Antibody Fv variants against a bacterial DUF1653 domain-containing protein

A histidine with two arginines nearby marks the site that this antibody Fv covers on its target, a bacterial DUF1653 domain-containing protein. The site also includes a helical valine and methionine and several acidic residues. All structures and outcomes here are computed, and none has been confirmed by experiment.

Target sequence: MQAPAAGRYRHFKGGYYQVLTLALHTETGEQLVVYQSEQDGAVYARPVVMFMEWIEHQGRVVSRFSPVAE

Starting design: VH: EVQLVESGGGLVQPGRSLRLSCTASGFIFSAYYMSWVRQAPGKGLEWVAEIQSKPDIYHTEYAESVKGRFTISRDDSKSIVYLQMNSLRTEDTALYYCTRVRTTIILSKDGTFRSLDVWGKGTTVTVSS VL: DIQMTQSPSSVSASVGDRVTITCRASQSIDGKLNWYQQKPGKAPKLLIYAADRLQSGVPSRFSGSGSGTDFTLTISSLQPEDFASYFCQQHGLGRATFGGGTKVEME

In silico complex, binder last:
């Protein structure tokens, strides 16, 4: 399973986030993405599979988070 | 103990509005997606709406049958999910269930899986002339 | 939206029978299929998620199988408490759709 690279990402609703690091959840063994909202500075952790999930939005299939070039 | 308790149902005339509430307890409400499912008398289940959590900017989805008339929302500080139902029709008559959406990661299937793992007892909405 | 076609709409069966219920999706759903049980006058209860994974507390006589568009719920030996309605549901891409339901009733 490929994990997201560190860097800037856009949520499918238009918000921007920085992927800071990856973490291992010591109780479940899941790999987590640690990322921070550019809007309010909130830091979240989310399983890699969910972070990279494809979803339907406005009639299109898009990724939950998309890397922002450069 | 995980619980969902719906309220706000009643008898209303077509064209009117109602707001349903669902009070959650026994779990970290702000971490879960929430959903509404309805069941017309003697009929099957119909998914109505889903609201995601803050990390997904409270994204919402609606069944086509209610889109533009119903609005799902949540107040994480009160652990309540709402369903605002406008322009009600006789076809909206149903028992409305509040549900919790569980996300399960199954690595061997390389996927995320969602299911409705907790249900309230429902609140009845009757739309009649 | 993805359509879910469930069959049969009803089954008359006796305690001890094997009961099979099928659900077909209008397009492949990557195994994102759930089964729910609803007893008369009660809220639905999750039985199976991810097509073939048994929810905690659900008896092992219930099993799910299938992939792509075709899915099956099997009750290997029907018990008195299993007379109920059963619904499949796809839940992918942020949206969900239920099948029309199957009522399992006493012969």
């Amino acid at each position: 399973m490929q994990a997201p690279a560190a860097g800037r990402y856009r949520h499918f609703k238009g918000g921007y986030y920085q992927v800071l690091t990856l973490a291992l959840h010591t109780e479940t063994g899941e790999q987590l993405v640690v990322y921070q909202s550019e809007q309010d500075g909130a830091v979240y952790a989310r399983p890699v599979v969910m972070f990279m999930e494809w979803i339907e939005h406005q009639g299109r299939v898009v990724s939950r988070f998309s890397p922002v070039a450069e | 103990e995980v619980q969902l308790v719906e309220s706000g149902g009643g008898l209303v005339q077509p064209g009117r509005s109602l707001r349903l509430s669902c009070t959650a307890s026994g779990f970290i409400f702000s971490a879960y997606y929430m959903s509404w499912v309805r069941q017309a008398p003697g009929k099957g289940l119909e998914w109505v709406a889903e609201i995601q959590s803050k990390p997904d900017i409270y994204h919402t989805e609606y069944a086509e049958s209610v889109k533009g008339r119903f609005t799902i929302s949540r107040d994480d500080s009160k652990s309540i999910v709402y369903l605002q139902m406008n322009s009600l029709r006789t076809e909206d008559t149903a028992l409305y269930y509040c549900t919790r959406v569980r996300t399960t990661i199954i690595l061997s299937k390389d996927g995320t899986f969602r299911s409705l793992d907790v249900w309230g007892k429902g609140t009845t909405v009757t739309v009649s002339s | 939206d993805i359509q879910m076609t469930q069959s049969p709409s009803s089954v008359s069966a006796s305690v001890g029978d094997r009961v099979t219920i099928t659900c077909r999706a209008s397009q492949s759903i990557d195994g994102k299929l759930n089964w729910y049980q609803q007893k008369p006058g009660k809220a639905p209860k999750l039985l199976i998620y991810a097509a073939d994974r048994l929810q905690s507390g659900v008896p092992s006589r219930f099993s799910g199988s299938g992939s792509g568009t075709d899915f099956t719920l099997t009750i290997s030996s029907l018990q008195p408490e299993d007379f109920a309605s059963y619904f499949c549901q796809q839940h992918g891409l942020g949206r969900a759709t239920f099948g029309g339901g199957t009522k399992v009733e006493m012969e």

Numbering is sequential along each chain and follows no antibody scheme. At the start, heavy Asp56 in CDR-H2 meets target His11, Arg46 and Arg64. CDR-H3 lies over target Pro47, Val49 and Glu53, and light Leu93 rests against target Ile55, Glu56 and Val61. Each design is made from the running best and compared with it.

With heavy p.Thr112Val, predicted affinity is higher than for the starting design. In CDR-H3, the threonine packs against target Glu53, whereas valine also reaches target Val49 and Met50. Heavy Ile105 gains contact with target Glu30 too. Exchanging a hydroxyl for a methyl probably suits the nonpolar helical patch, and this design becomes the running best.

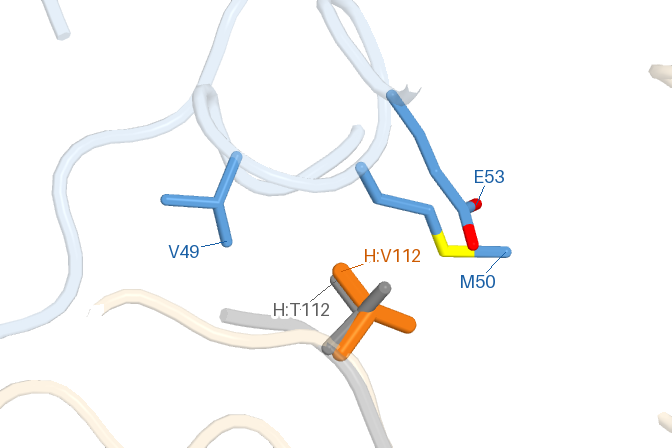
Heavy p.Thr112Val beside target Val49, Met50 and Glu53, with the old side chain gray, the new one orange and the target's residues blue. In every panel, a dashed line is a polar contact in that particular model; some don't hold up in repeat predictions, and the text doesn't count them.

Heavy p.Lys54His + p.Pro55Glu scores below the running best. In CDR-H2, the lysine forms a salt bridge with target Asp40 and the proline lies against target Tyr44. Histidine finds no lasting partner, and glutamate only grazes target His11 and Arg46. Either loss could account for the drop.

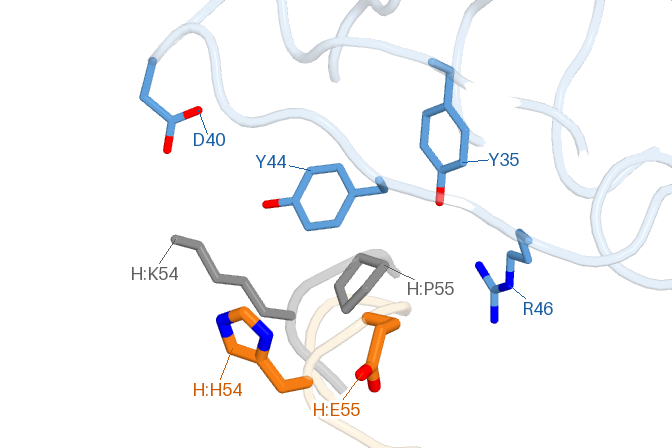
Heavy p.Lys54His + p.Pro55Glu with target Tyr35, Asp40, Tyr44 and Arg46.

Heavy p.Asp110Glu leaves predicted affinity about the same. This CDR-H3 aspartate brushes target Met1 and Val49, and glutamate brushes only Met1, while heavy Ile105 loses its contact with target Glu30. So peripheral a position seems to accept either acid. The replacement is not kept.

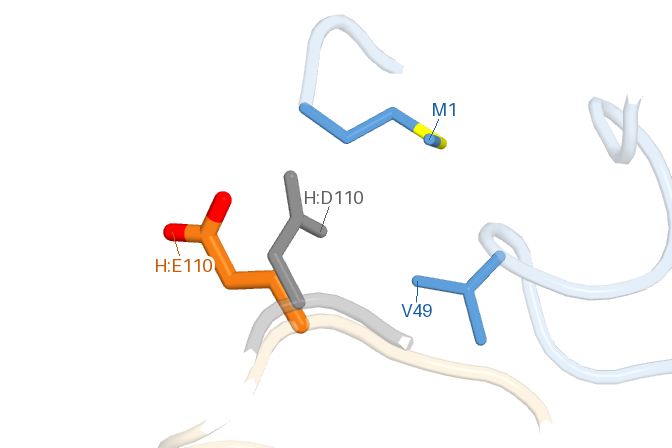
Heavy p.Asp110Glu near target Met1 and Val49.

With heavy p.Ile57Glu, the modelled interaction gets much stronger. Glutamate retains the packing of this CDR-H2 isoleucine against target His11 and Lys13, and adds hydrogen bonds to target Tyr17 and the backbone of target Gly15. Its carboxylate apparently satisfies polar groups that a hydrocarbon cannot, outweighing a lost backbone hydrogen bond between light Leu93 and target Glu56. This is the new running best.

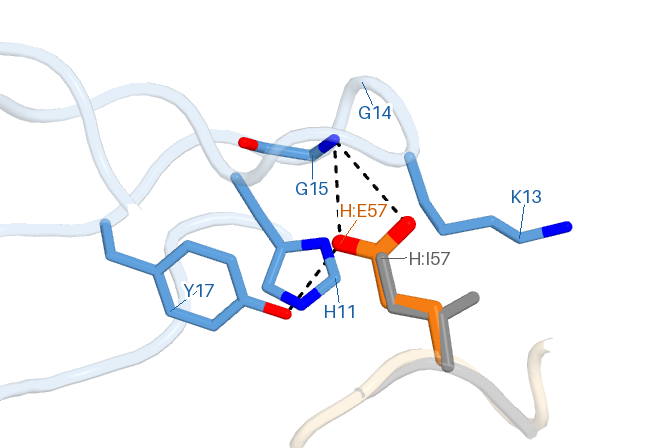
Heavy p.Ile57Glu among target His11, Lys13, Gly14, Gly15 and Tyr17.

Predicted affinity for heavy p.Pro55Tyr + p.Glu57Phe is lower. Phenylalanine still lies against target His11 and Lys13 but cannot make the glutamate's hydrogen bonds, a likely cost. Tyrosine keeps the contact with target Tyr44, yet heavy Lys54 loses its salt bridge and heavy Thr103 leaves target Met50. New contacts from heavy Asp110 to target Met1 and from light Leu93 to target Trp54 do not make up the difference.

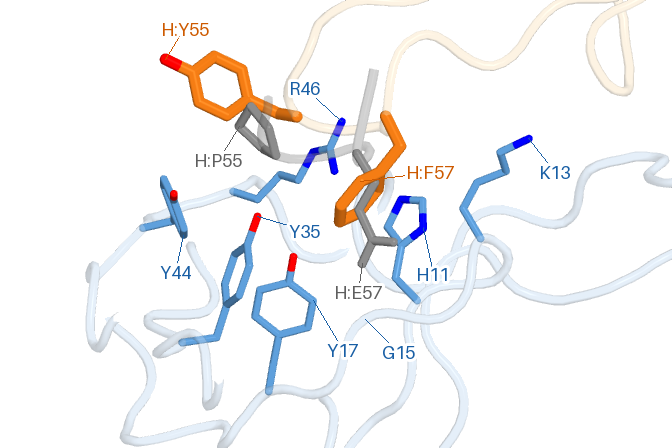
Heavy p.Pro55Tyr + p.Glu57Phe with target His11, Lys13, Gly15, Tyr17 and Tyr44.

Heavy p.Val112His makes the modelled interaction weaker. Histidine stays against target Met50 and Glu53 and adds a hydrogen bond to the latter, but gives up target Val49. A larger, more polar side chain seems a poor match for this patch, even when it finds a bonding partner.

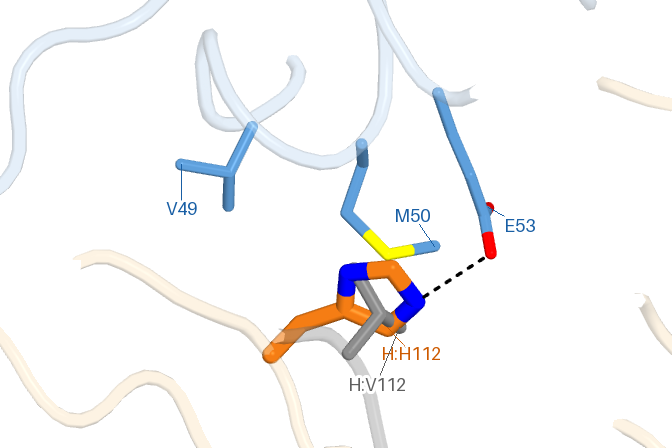
Heavy p.Val112His beside target Val49, Met50 and Glu53.

Heavy p.Gln52Leu + p.Asp56Gly scores far below the running best. Beforehand, the CDR-H2 glutamine only skims target Phe12 and Arg64, while the aspartate hydrogen-bonds to target His11 and forms salt bridges with target Arg46 and Arg64. The variant cannot be placed reliably on the target, so its contacts are unknown. Loss of the carboxylate is the likelier cause, though the two replacements are not separated.

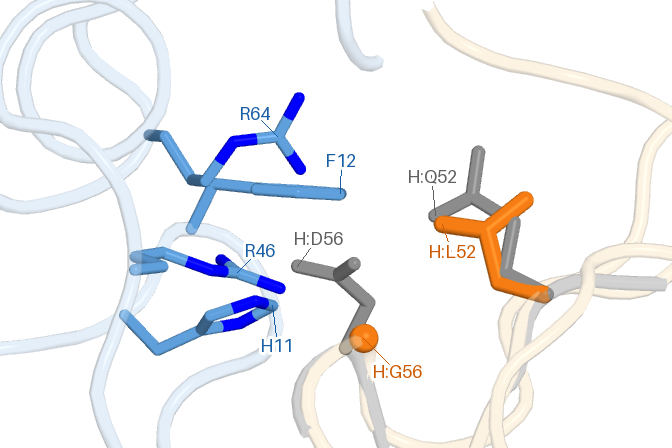
Heavy p.Gln52Leu + p.Asp56Gly laid onto the earlier design's pose, with target His11, Phe12, Arg46 and Arg64.

For heavy p.Lys54Asn + p.Asp56Gln, predicted affinity is much lower. Neutral amides replace the charges that pair with target Asp40, Arg46 and Arg64, and no dependable binding arrangement emerges. Amides can form hydrogen bonds but not salt bridges, which suggests that polarity alone is not enough for this stretch of CDR-H2.

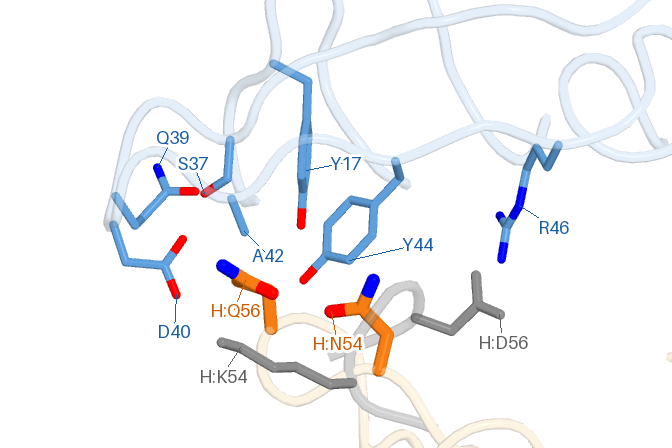
Heavy p.Lys54Asn + p.Asp56Gln laid onto the earlier design's pose, with target Tyr17, Asp40, Tyr44 and Arg46.

With heavy p.Val112Trp + light p.Leu93Tyr, the modelled interaction gets much weaker. Tryptophan, like histidine, touches target Met50 and hydrogen-bonds to Glu53 while losing Val49. In CDR-L3, the leucine's packing against target Ile55 and Glu56 gives way to glancing contact with Trp54 and Glu56. Heavy Arg114 also loses its salt bridge to target Glu53, although heavy Leu107 gains contact with target Gly29. Either aromatic ring may be too bulky for its place.

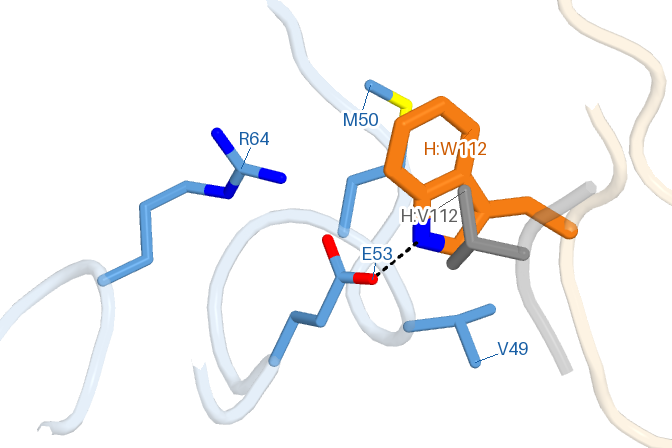
Heavy p.Val112Trp with target Val49, Met50, Glu53 and Arg64.

Heavy p.Ile105Val + light p.Ala96Pro scores above the running best and takes its place. In CDR-H3, valine covers target Pro47 and Val49 just as isoleucine does. Light position 96, in CDR-L3, has no stable target contact before or after, but light Leu93 now reaches target Val61. Proline may steady that loop, or valine may fit more easily; the contacts do not settle which replacement matters.

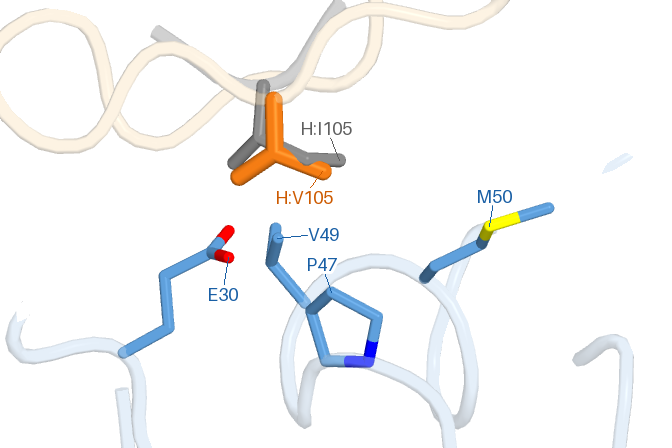
Heavy p.Ile105Val near target Glu30, Pro47, Val49 and Met50.

After heavy p.Tyr33Val, the modelled interaction is essentially unchanged. This CDR-H1 tyrosine hydrogen-bonds to target Arg64 in the starting design, but in the running best it only grazes Arg64 and Met50. Valine makes no steady contact, and heavy Val105 picks up target Met50. The ring appears dispensable, though the running best retains it.

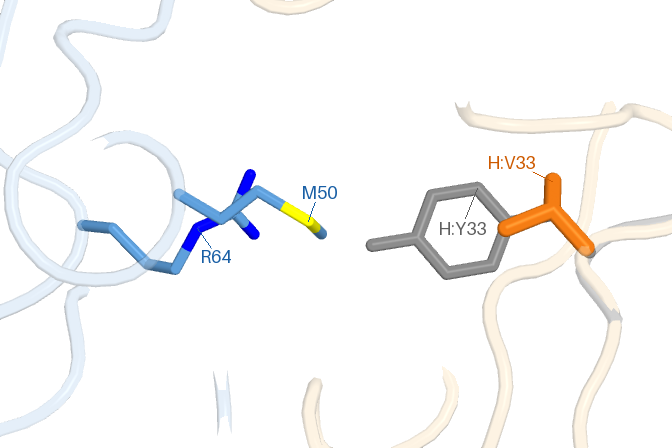
Heavy p.Tyr33Val with target Met50 and Arg64.

Light p.Gly94Ser scores about level with the running best and is not carried forward. Both residues make only faint contact with target Glu56 from CDR-L3, so the hydroxyl seems to add little. Elsewhere, heavy Val105 gains target Met50 and light Leu93 loses target Val61.

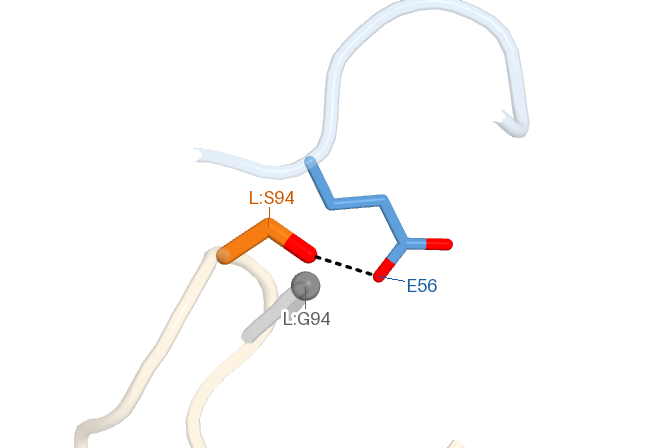
Light p.Gly94Ser beside target Glu56.

With heavy p.Asp56Gly + p.Val105Leu, predicted affinity is far lower. The complex is too uncertain to show whether leucine still covers target Pro47 and Val49. Glycine again removes the charge facing the two target arginines, which is the probable cause, although leucine may contribute.

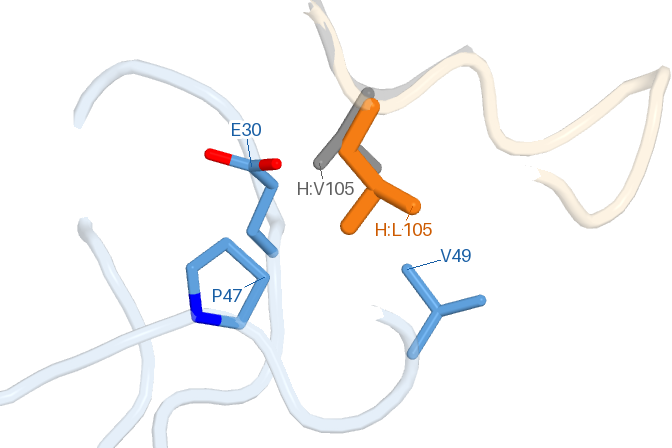
Heavy p.Val105Leu laid onto the earlier design's pose, with target Glu30, Pro47 and Val49.

Heavy p.Val112Ala has little effect on predicted affinity, and valine stays. Alanine keeps contact with target Met50 but no longer reaches Val49 or Glu53. Those extra contacts therefore do not explain valine's advantage over threonine and histidine. Being small and nonpolar may be what counts here.

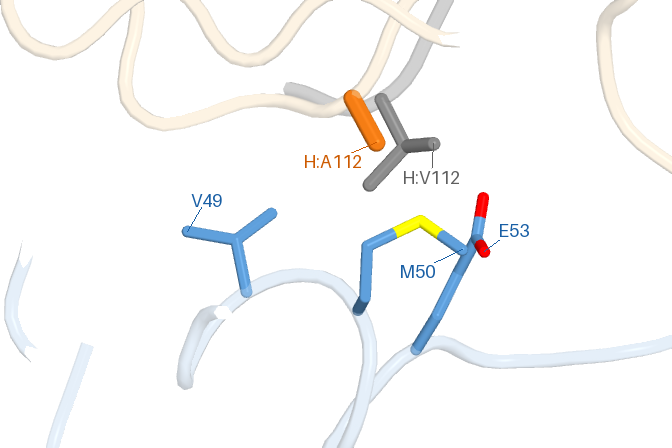
Heavy p.Val112Ala beside target Val49, Met50 and Glu53.

Heavy p.Tyr33Ile + p.Pro55Tyr scores below the running best. Isoleucine loses the faint contacts with target Met50 and Arg64. The new tyrosine lies against target Tyr44 and hydrogen-bonds through its backbone to target Arg46, and heavy Asp56 adds packing against target Arg64. However, the salt bridge from heavy Lys54 to target Asp40 disappears, as in the other design with heavy Tyr55. Since heavy position 33 tolerates valine, the proline is the likelier loss, perhaps because it shapes CDR-H2.

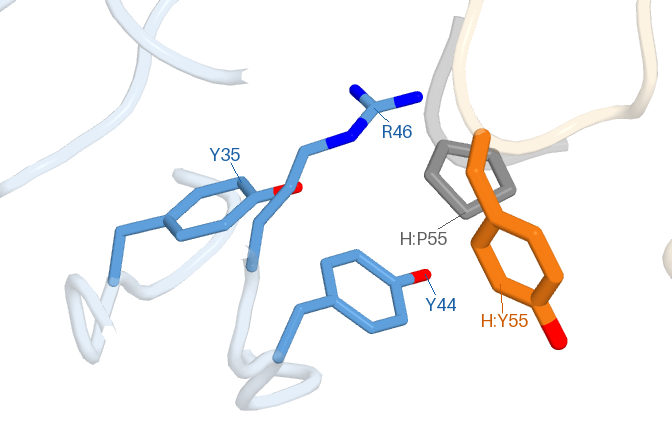
Heavy p.Pro55Tyr with target Tyr35, Tyr44 and Arg46.

With heavy p.Asp56Glu, the modelled interaction gets weaker. Glutamate preserves the hydrogen bond to target His11 and the salt bridges to Arg46 and Arg64. It even adds packing against Arg64, while heavy Val105 gains target Met50. The contacts do not explain the decline, though the longer side chain may fit less comfortably.

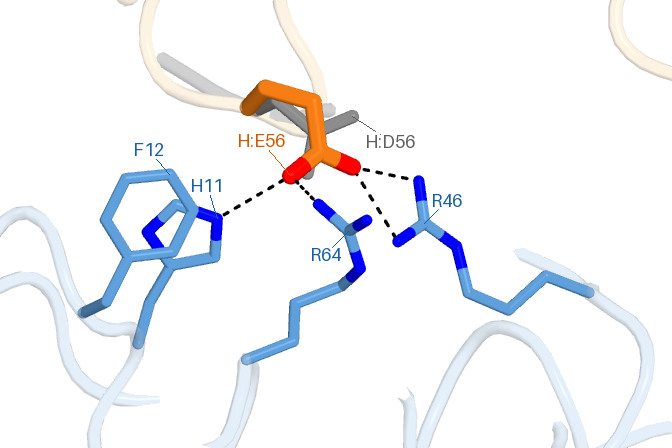
Heavy p.Asp56Glu among target His11, Phe12, Arg46 and Arg64.

Heavy p.Asp56Ser gives a much lower predicted affinity. Serine is short and uncharged, so it cannot replace the salt bridges to target Arg46 and Arg64, and the Fv has no trustworthy placement. As a lone replacement, it shows that losing this aspartate can be enough to undo the predicted complex.

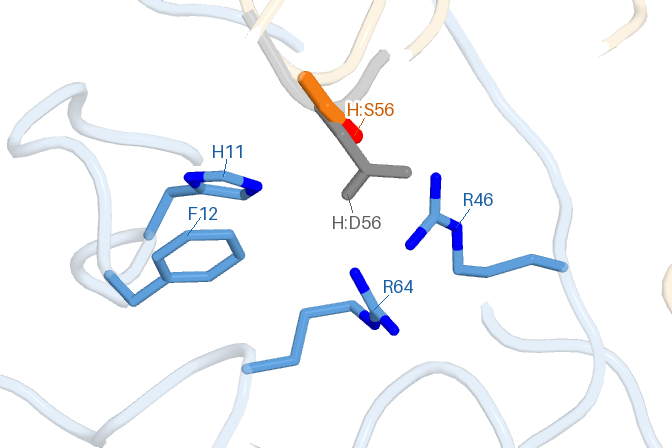
Heavy p.Asp56Ser laid onto the earlier design's pose, with target His11, Phe12, Arg46 and Arg64.

Heavy p.Asp56Leu + p.Glu57Asp scores far below the running best, and its position on the target is unresolved. Leucine offers no charge to the target arginines, and aspartate may be too short for the glutamate's hydrogen bonds to target Gly15 and Tyr17. An aspartate one place along apparently cannot stand in for heavy Asp56.

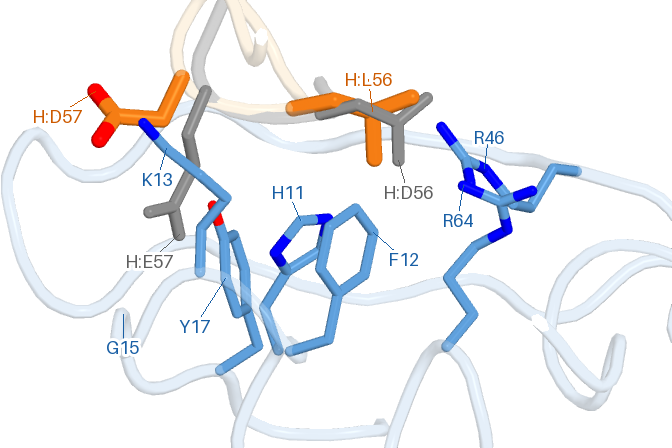
Heavy p.Asp56Leu + p.Glu57Asp laid onto the earlier design's pose, with target His11, Gly15, Tyr17, Arg46 and Arg64.

The best design overall carries heavy p.Ile57Glu + heavy p.Ile105Val + heavy p.Thr112Val + light p.Ala96Pro. Its predicted affinity is much higher than that of the start, and its interface is modelled with confidence.

Final design: VH: EVQLVESGGGLVQPGRSLRLSCTASGFIFSAYYMSWVRQAPGKGLEWVAEIQSKPDEYHTEYAESVKGRFTISRDDSKSIVYLQMNSLRTEDTALYYCTRVRTTVILSKDGVFRSLDVWGKGTTVTVSS VL: DIQMTQSPSSVSASVGDRVTITCRASQSIDGKLNWYQQKPGKAPKLLIYAADRLQSGVPSRFSGSGSGTDFTLTISSLQPEDFASYFCQQHGLGRPTFGGGTKVEME

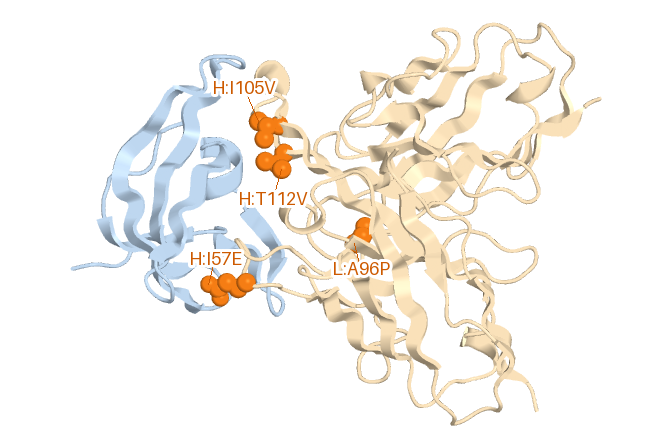
The whole final complex, with the target pale blue, the binder pale orange and the side chains that differ from the start as orange spheres.

Against this target, the predictions favor two well-placed acids in CDR-H2. Heavy position 56 needs a carboxylate facing target His11, Arg46 and Arg64, with aspartate preferred to glutamate. Heavy position 57 does best with glutamate, which reaches target Gly15 and Tyr17. Heavy Lys54 and Pro55, against target Asp40 and Tyr44, also look worth keeping, although they are only ever replaced in combination with something else.

In CDR-H3, the predictions favor a small nonpolar residue, valine or alanine, at heavy position 112 beside target Met50. Heavy Val105, over target Pro47 and Val49, is favored jointly with light Pro96. Heavy Arg114 pairing with target Glu53 and light Leu93 against target Ile55 and Val61 extend the interface, while heavy positions 33 and 110 and light position 94 tolerate the single replacements tried. The changes to avoid are a neutral residue at heavy 56, a hydrophobic one at heavy 57, a polar or bulky one at heavy 112 and, less certainly, tyrosine at heavy 55 or light 93.